Nanobody mutations at the surface of a fimbrial protein

The surface this nanobody covers on its target, a fimbrial protein, is part strand and part loop. The strands present mostly small side chains such as threonine, valine and asparagine, while the neighbouring loops add an aspartate, a tyrosine, a proline and several aliphatic residues. All structures and changes in binding described here come from computation, not measurement.

Target sequence: MIKQLTLASAITAAMALAPLTAHAFDGTVTITGTLSGATCDVKINNGSNNATVGLPGVSASTLSSKGATTGATNFTIALSNCTNATGKSVRTFFEAGPNVNTADGTLTNRAVSNAATNVSVQLLDIDGYALKAGDASQRNPSKTSVPIVNNGATMVYGAQYYAQGAATAGDVSTSVTYSIDYL

Starting nanobody sequence: EVQLVESGGGVVQPGGSLRLSCAASGFTISDYFMYWYRQAAGIERELIASINRGGLPYYVDSVKGRFTISRDNSENTMYLQMNSLRAEDTGLYYCASNKNPYGFSEEFIDYWGQGTLVTVSS

Residues are numbered sequentially along each chain, not by an antibody scheme. In the starting model, the binder's CDR1 and CDR2 meet the target loop around I126 and D127, and CDR2 continues to the strand carrying N74 and T76. CDR3 covers target T144, P147, V149, T154 and V156. Each candidate is made from, and compared with, the best design so far, called the parent sequence.

The first candidate carries G103R and F108T in CDR3. Binder G103 only grazes target V146 and T154, while F108 rests on target P147 and V149. Once these mutations are introduced, the predicted interaction weakens greatly. R103 reaches T154, but T108 hardly meets P147, and binder F104 loses target V156. Removing an aromatic ring from a nonpolar patch may be costly, as may replacing a flexible glycine; the pair does not separate these effects.

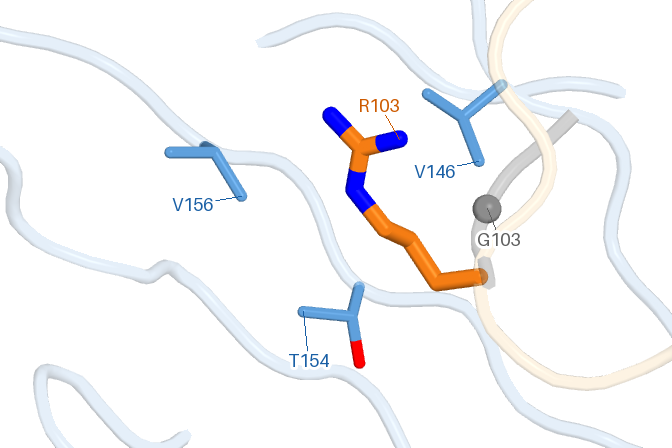
G103R near target V146, T154 and V156, with the old side chain gray, the new one orange and target residues blue. These views use one predicted model apiece and draw its polar contacts as dashes; the description keeps to bonds found in a majority of the models.

Next, F108W alone enlarges the ring that lies against target P147 and V149. With this mutation, predicted binding gets better. W108 keeps P147 but gives up V149, and its neighbours shift: binder N100 gains a hydrogen bond to target T144, P101 moves from T144 to P147, and Y102 moves from P147 to V156. Binder F33 loses target I126. The gain may come from a broader ring against proline or from the resettled loop. F108W enters the parent sequence.

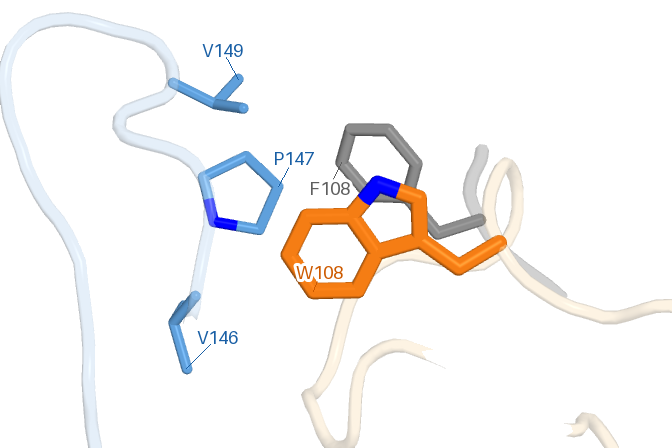
F108W beside target V146, P147 and V149.

F33Y and Y102W change two aromatics, F33 in CDR1 against target D127 and Y102 in CDR3 against target I126 and V156. For this binder, the pair is predicted to hinder binding severely. Y33 hydrogen-bonds to D127 and the I126 backbone, but W102 only brushes target V146. CDR3 also loses its bond to T144 and the contacts of P101 and W108 with P147. The new polar bonds apparently cannot make up for a dislodged CDR3.

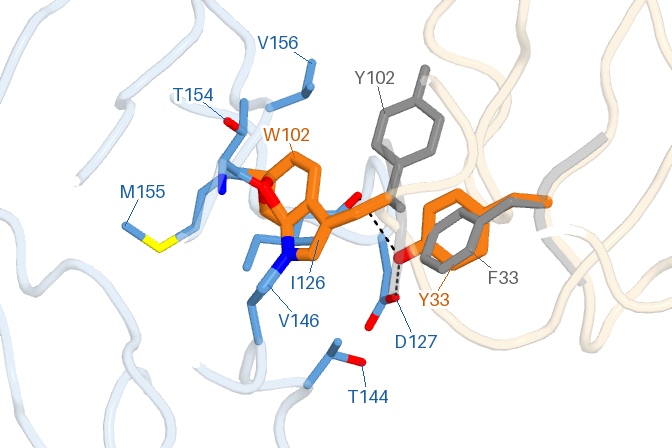
Y102W and F33Y, with the old binder laid onto the new pose, near target I126, D127, V146 and V156.

Y58S and Y102E remove two tyrosines. Binder Y58 lightly touches target N74 and T76 at this stage, and Y102 lies on I126 and V156. The candidate is classed as strongly affinity-reducing in the prediction. No reliable bound arrangement emerges, so there are no new contacts to read. A carboxylate would plausibly fit poorly between two hydrophobic side chains, although the serine may also contribute.

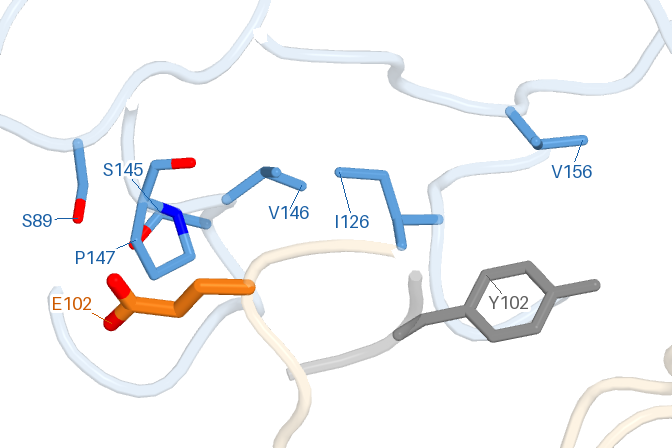
Y102E, with the variant laid onto the earlier design's pose, near target I126, V146, P147 and V156.

F104L and W108Y alter the CDR3 rings that cover target T154 and V156, and target P147, respectively. The short version: likely much worse binding. L104 holds only T154, and Y108 sits on V149 instead of P147. Binder N100 loses its bond to T144, while P101 and Y102 return to their starting partners. This looks like a reversal of the arrangement that came with tryptophan, though neither mutation is tested alone.

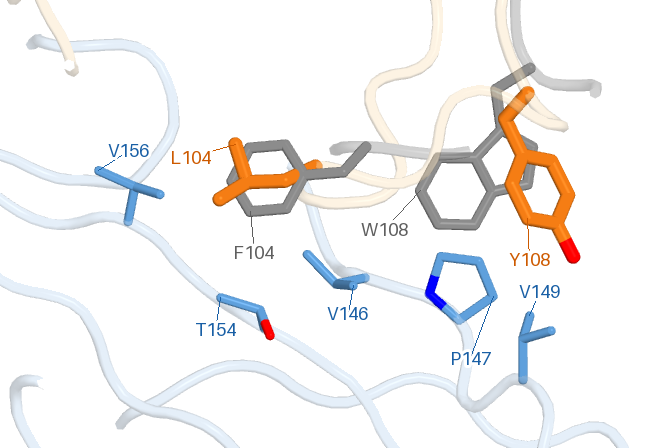
W108Y and F104L with target P147, V149, T154 and V156.

Another candidate pairs F104L with P101T. In the parent sequence, P101 leans on target P147, and F104 on T154 and V156. Once both mutations are in place, the modelled interaction strengthens. T101 keeps P147 and adds a hydrogen bond to the backbone of target S145, while L104 retains both strand contacts. Binder N100 loses its bond to T144. Threonine can donate hydrogen bonds where proline cannot, a plausible advantage, but this candidate cannot divide the credit. Both mutations are carried forward.

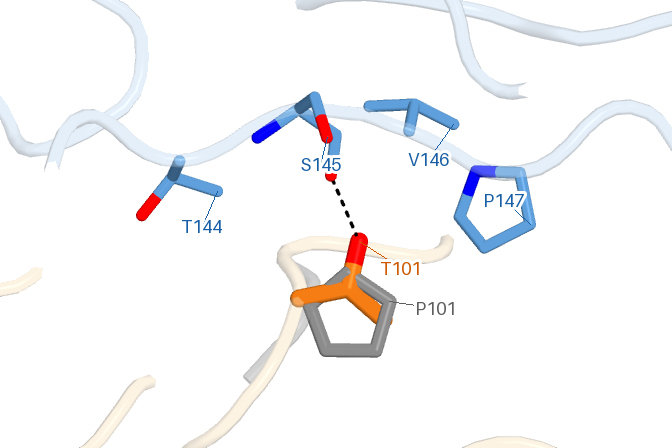
P101T beside target T144, S145, V146 and P147.

N98S and N100R lie earlier in CDR3. Binder N98 has no persistent contact with the target, and N100 now only skims target T144. When it comes to this pair, computed binding improves. S98 still makes no lasting contact, and R100 remains at the fringe of T144, so the contacts do not explain the gain. Both mutations join the parent sequence.

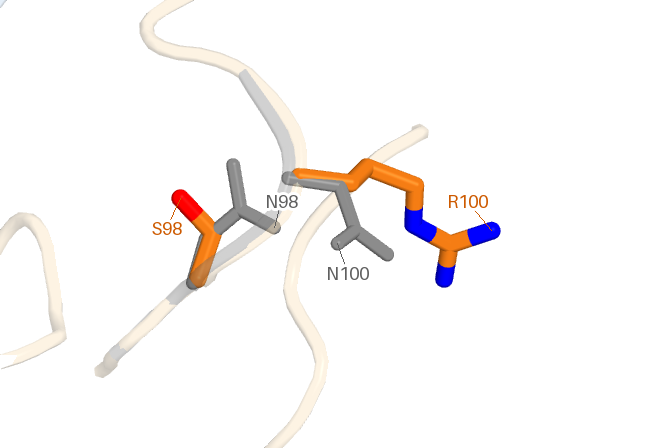
N100R and N98S, with no target residue close enough to be drawn.

R53S comes with L104V. Binder R53, in CDR2, forms a salt bridge and a backbone hydrogen bond with target D127, lies against Y129 and hydrogen-bonds to T144. L104 covers target T154 and V156. For this nanobody, the two mutations are expected to hinder binding greatly. The model cannot place the candidate with confidence. Serine lacks arginine's charge and reach, and valine is shorter than leucine, so either could undermine the interface.

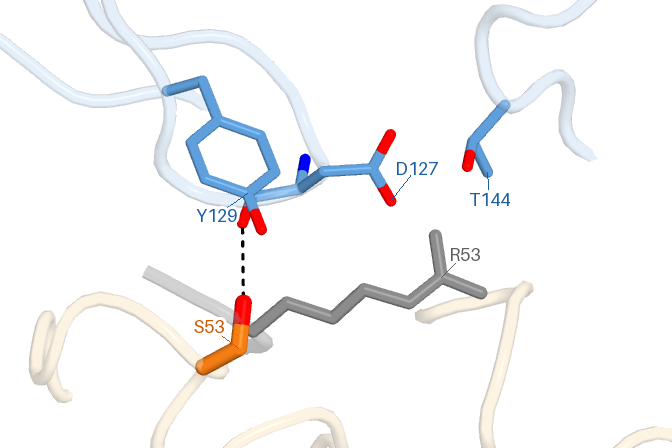
R53S with target D127, Y129 and T144.

P57A changes a CDR2 residue whose backbone hydrogen-bonds to target N74. The predicted classification is affinity-reducing, by a wide margin. A57 keeps that bond, but binder L56 loses target T73, T101 loses its bond to S145, and Y102 loses I126. Proline restricts backbone rotation, so its value here may lie in holding a shape that seats the rest of the binder.

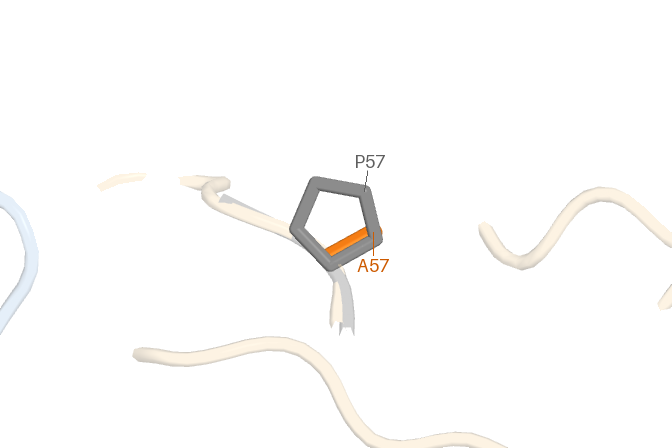
P57A, with no target residue near enough to appear.

F33N is combined with Y102W. Binder F33 currently touches target D127 and T144, and Y102 touches I126 and V156. In short, binding is predicted to be far worse. No dependable placement is found. Both candidates containing W102 fare badly, which could mean the larger ring does not fit, but each also replaces F33, so the cause stays open.

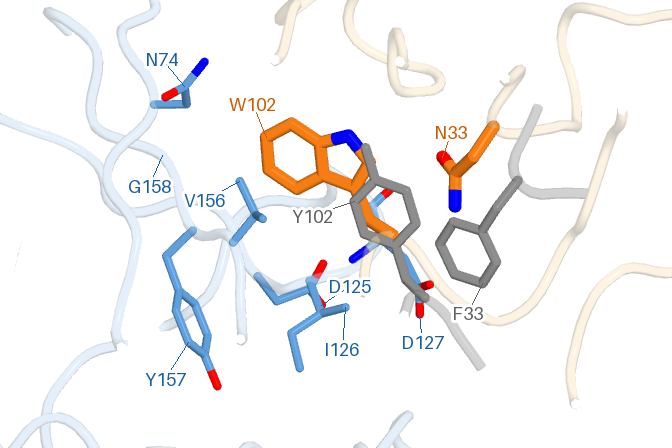
Y102W and F33N near target N74, I126, D127 and V156.

N52H and W108R affect CDR2 and CDR3 together. Binder N52 hydrogen-bonds to the backbone of target I126 and sits against D127, while W108 covers P147. Once they are introduced, the computed interaction weakens sharply. The binder's position becomes uncertain. Histidine may not reproduce asparagine's bonding geometry, and arginine puts a flexible, charged chain where a flat ring meets proline.

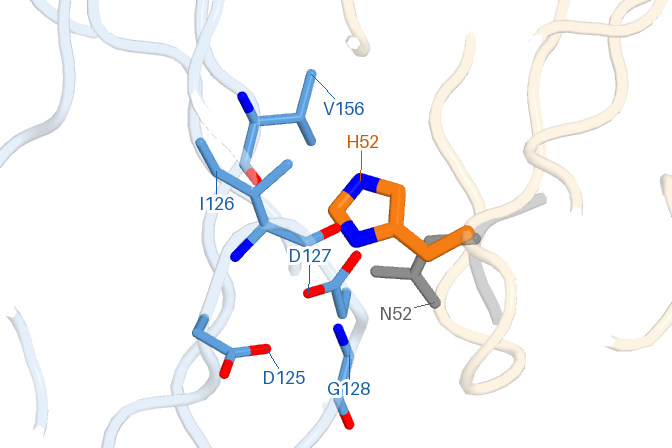
N52H beside target D125, I126, D127 and G128.

N52L tests that asparagine alone, replacing the residue bonded to the target I126 backbone with a nonpolar one of similar size. Here, predicted binding gets much worse. The model yields no trustworthy complex. Leucine's side chain cannot hydrogen-bond, which suggests that this site needs a polar partner for the target backbone and that filling the space is not enough.

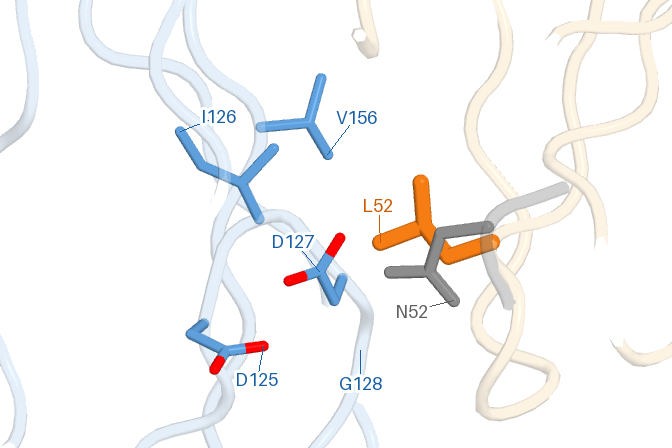
N52L beside target D125, I126, D127 and G128.

L104G removes the side chain that rests on target T154 and V156. For this binder, the mutation hinders modelled binding considerably. G104 makes no sustained contact, and no other contact changes appear. The likely cost is the lost hydrophobic cover over the strand, perhaps compounded by a more flexible CDR3.

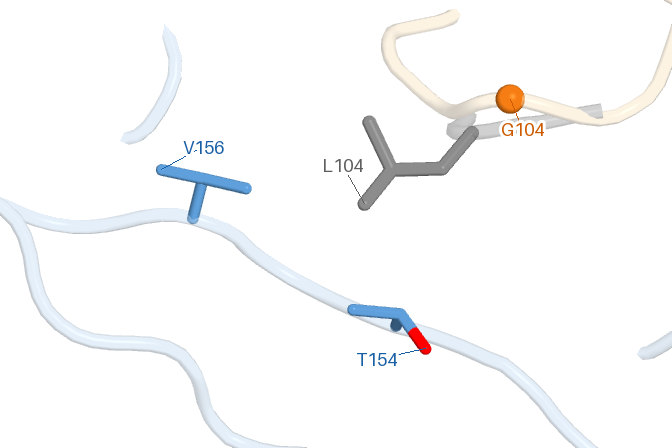
L104G with target T154 and V156.

L56H replaces the CDR2 leucine lying across target A72, T73 and N74. This mutant is computed to be strongly affinity-reducing. Its bound arrangement is too uncertain to describe. Leucine probably suits the small nonpolar surfaces along this stretch better than a rigid, polar imidazole, which needs hydrogen-bond partners when buried.

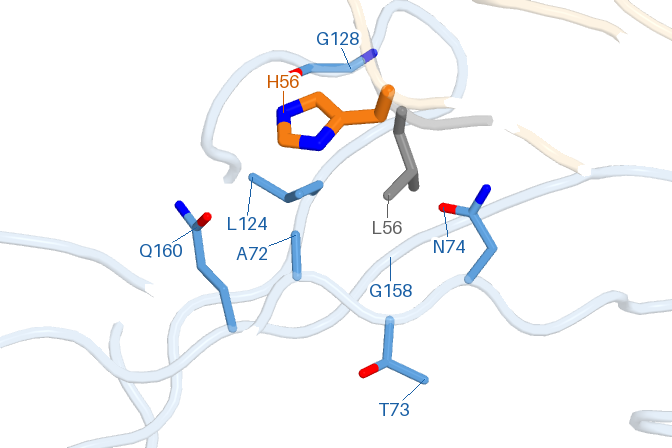
L56H near target A72, T73, N74 and L124.

T101P restores the starting residue at a position where threonine bonds to the target S145 backbone and touches P147. The short version for T101P: much weaker predicted binding. P101 loses both contacts and lies against I126 and T144 instead. Binder F33 trades T144 for I126, L56 loses T73, and Y102 loses I126. This single reversion shows that threonine matters in the current parent sequence, probably through its hydrogen bond and the loop shape it allows.

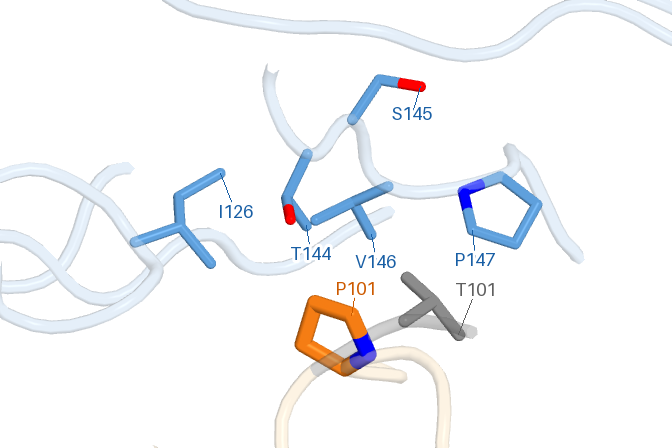
T101P with target I126, T144, S145 and P147.

N52P puts a proline in place of the asparagine that bonds to the target I126 backbone and contacts D127. With proline introduced, the predicted interaction weakens markedly. P52 touches D127 and G128 without the hydrogen bond, and binder L56 exchanges target T73 for L124. As with leucine at this position, a nonpolar side chain seems unable to stand in for the amide.

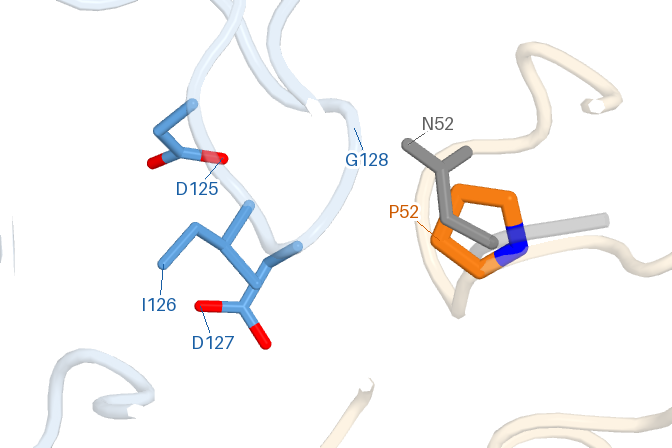
N52P beside target D125, I126, D127 and G128.

G54N and L56I both sit in CDR2. Binder G54 shares a backbone hydrogen bond with target D127, and L56 spans A72 to N74. When it comes to these mutations, expected binding gets far worse. No well-defined complex results. Glycine may permit a close approach that a side chain obstructs, and isoleucine branches nearer the backbone than leucine; either could disturb the loop.

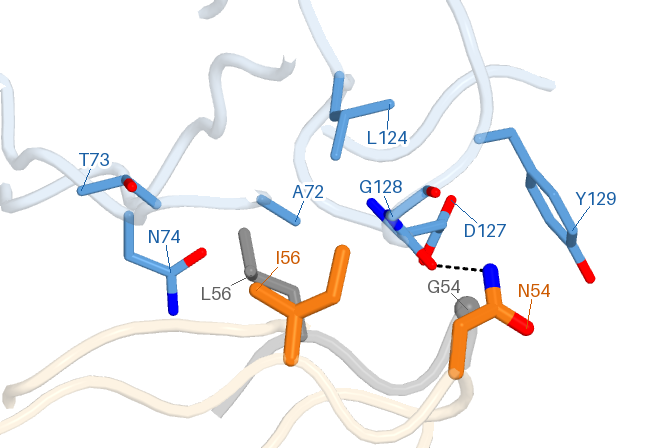
L56I and G54N near target A72, T73, N74 and D127.

Y58T accompanies T101V. Binder Y58 now lies on target T76 and V156, while T101 bonds to the S145 backbone and touches P147. For this binder, the combination is predicted to hinder binding substantially. T58 keeps only V156 and V101 keeps only P147, although binder F33 gains target I126. Valine resembles threonine in shape but lacks its hydroxyl, so the result fits a role for that hydrogen bond, though losing the tyrosine ring may matter as much.

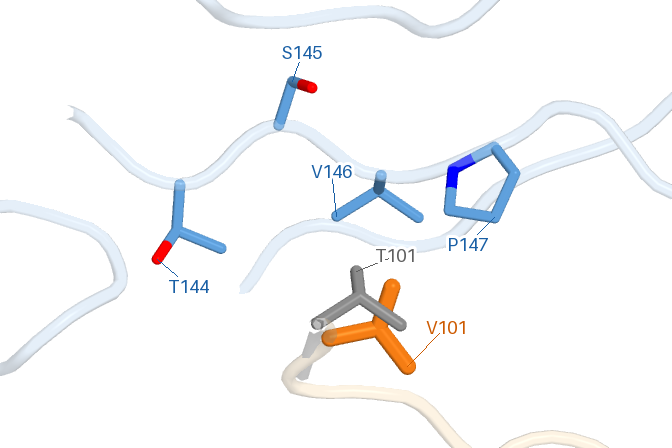
T101V beside target T144, S145, V146 and P147.

The best design overall carries N98S, N100R, P101T, F104L and F108W. Its predicted binding is far better than that of the starting nanobody, and its interface is modelled with confidence.

Final nanobody sequence: EVQLVESGGGVVQPGGSLRLSCAASGFTISDYFMYWYRQAAGIERELIASINRGGLPYYVDSVKGRFTISRDNSENTMYLQMNSLRAEDTGLYYCASSKRTYGLSEEWIDYWGQGTLVTVSS

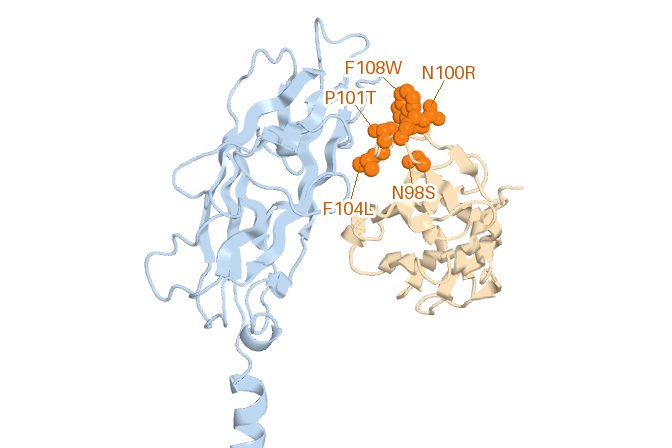
The whole final complex, with the target pale blue, the binder pale orange and side chains that differ from the start as orange spheres.

On this target, the predictions favor keeping CDR2 closely matched to the loop around I126 and D127. That means asparagine at binder position 52 to bond with the target backbone, leucine at 56 over target A72 to N74, and proline at 57, probably for shape. Binder R53 and G54 also bond to D127, and F33, Y58 and Y102 supply aromatic contacts. Keeping these five is the favored choice, though they are only tested in paired mutations.

In CDR3, the predictions favor threonine at 101 to reach the target S145 backbone, a sizeable hydrophobic side chain such as leucine at 104 over T154 and V156, and tryptophan at 108 against P147. S98 and R100 are favored as a pair, for no evident contact reason. The clearest things to avoid are nonpolar replacements at 52, histidine at 56, alanine at 57, proline at 101 and glycine at 104. More tentatively, the predictions argue against small polar or charged side chains where the binder's rings cover the target's nonpolar surface.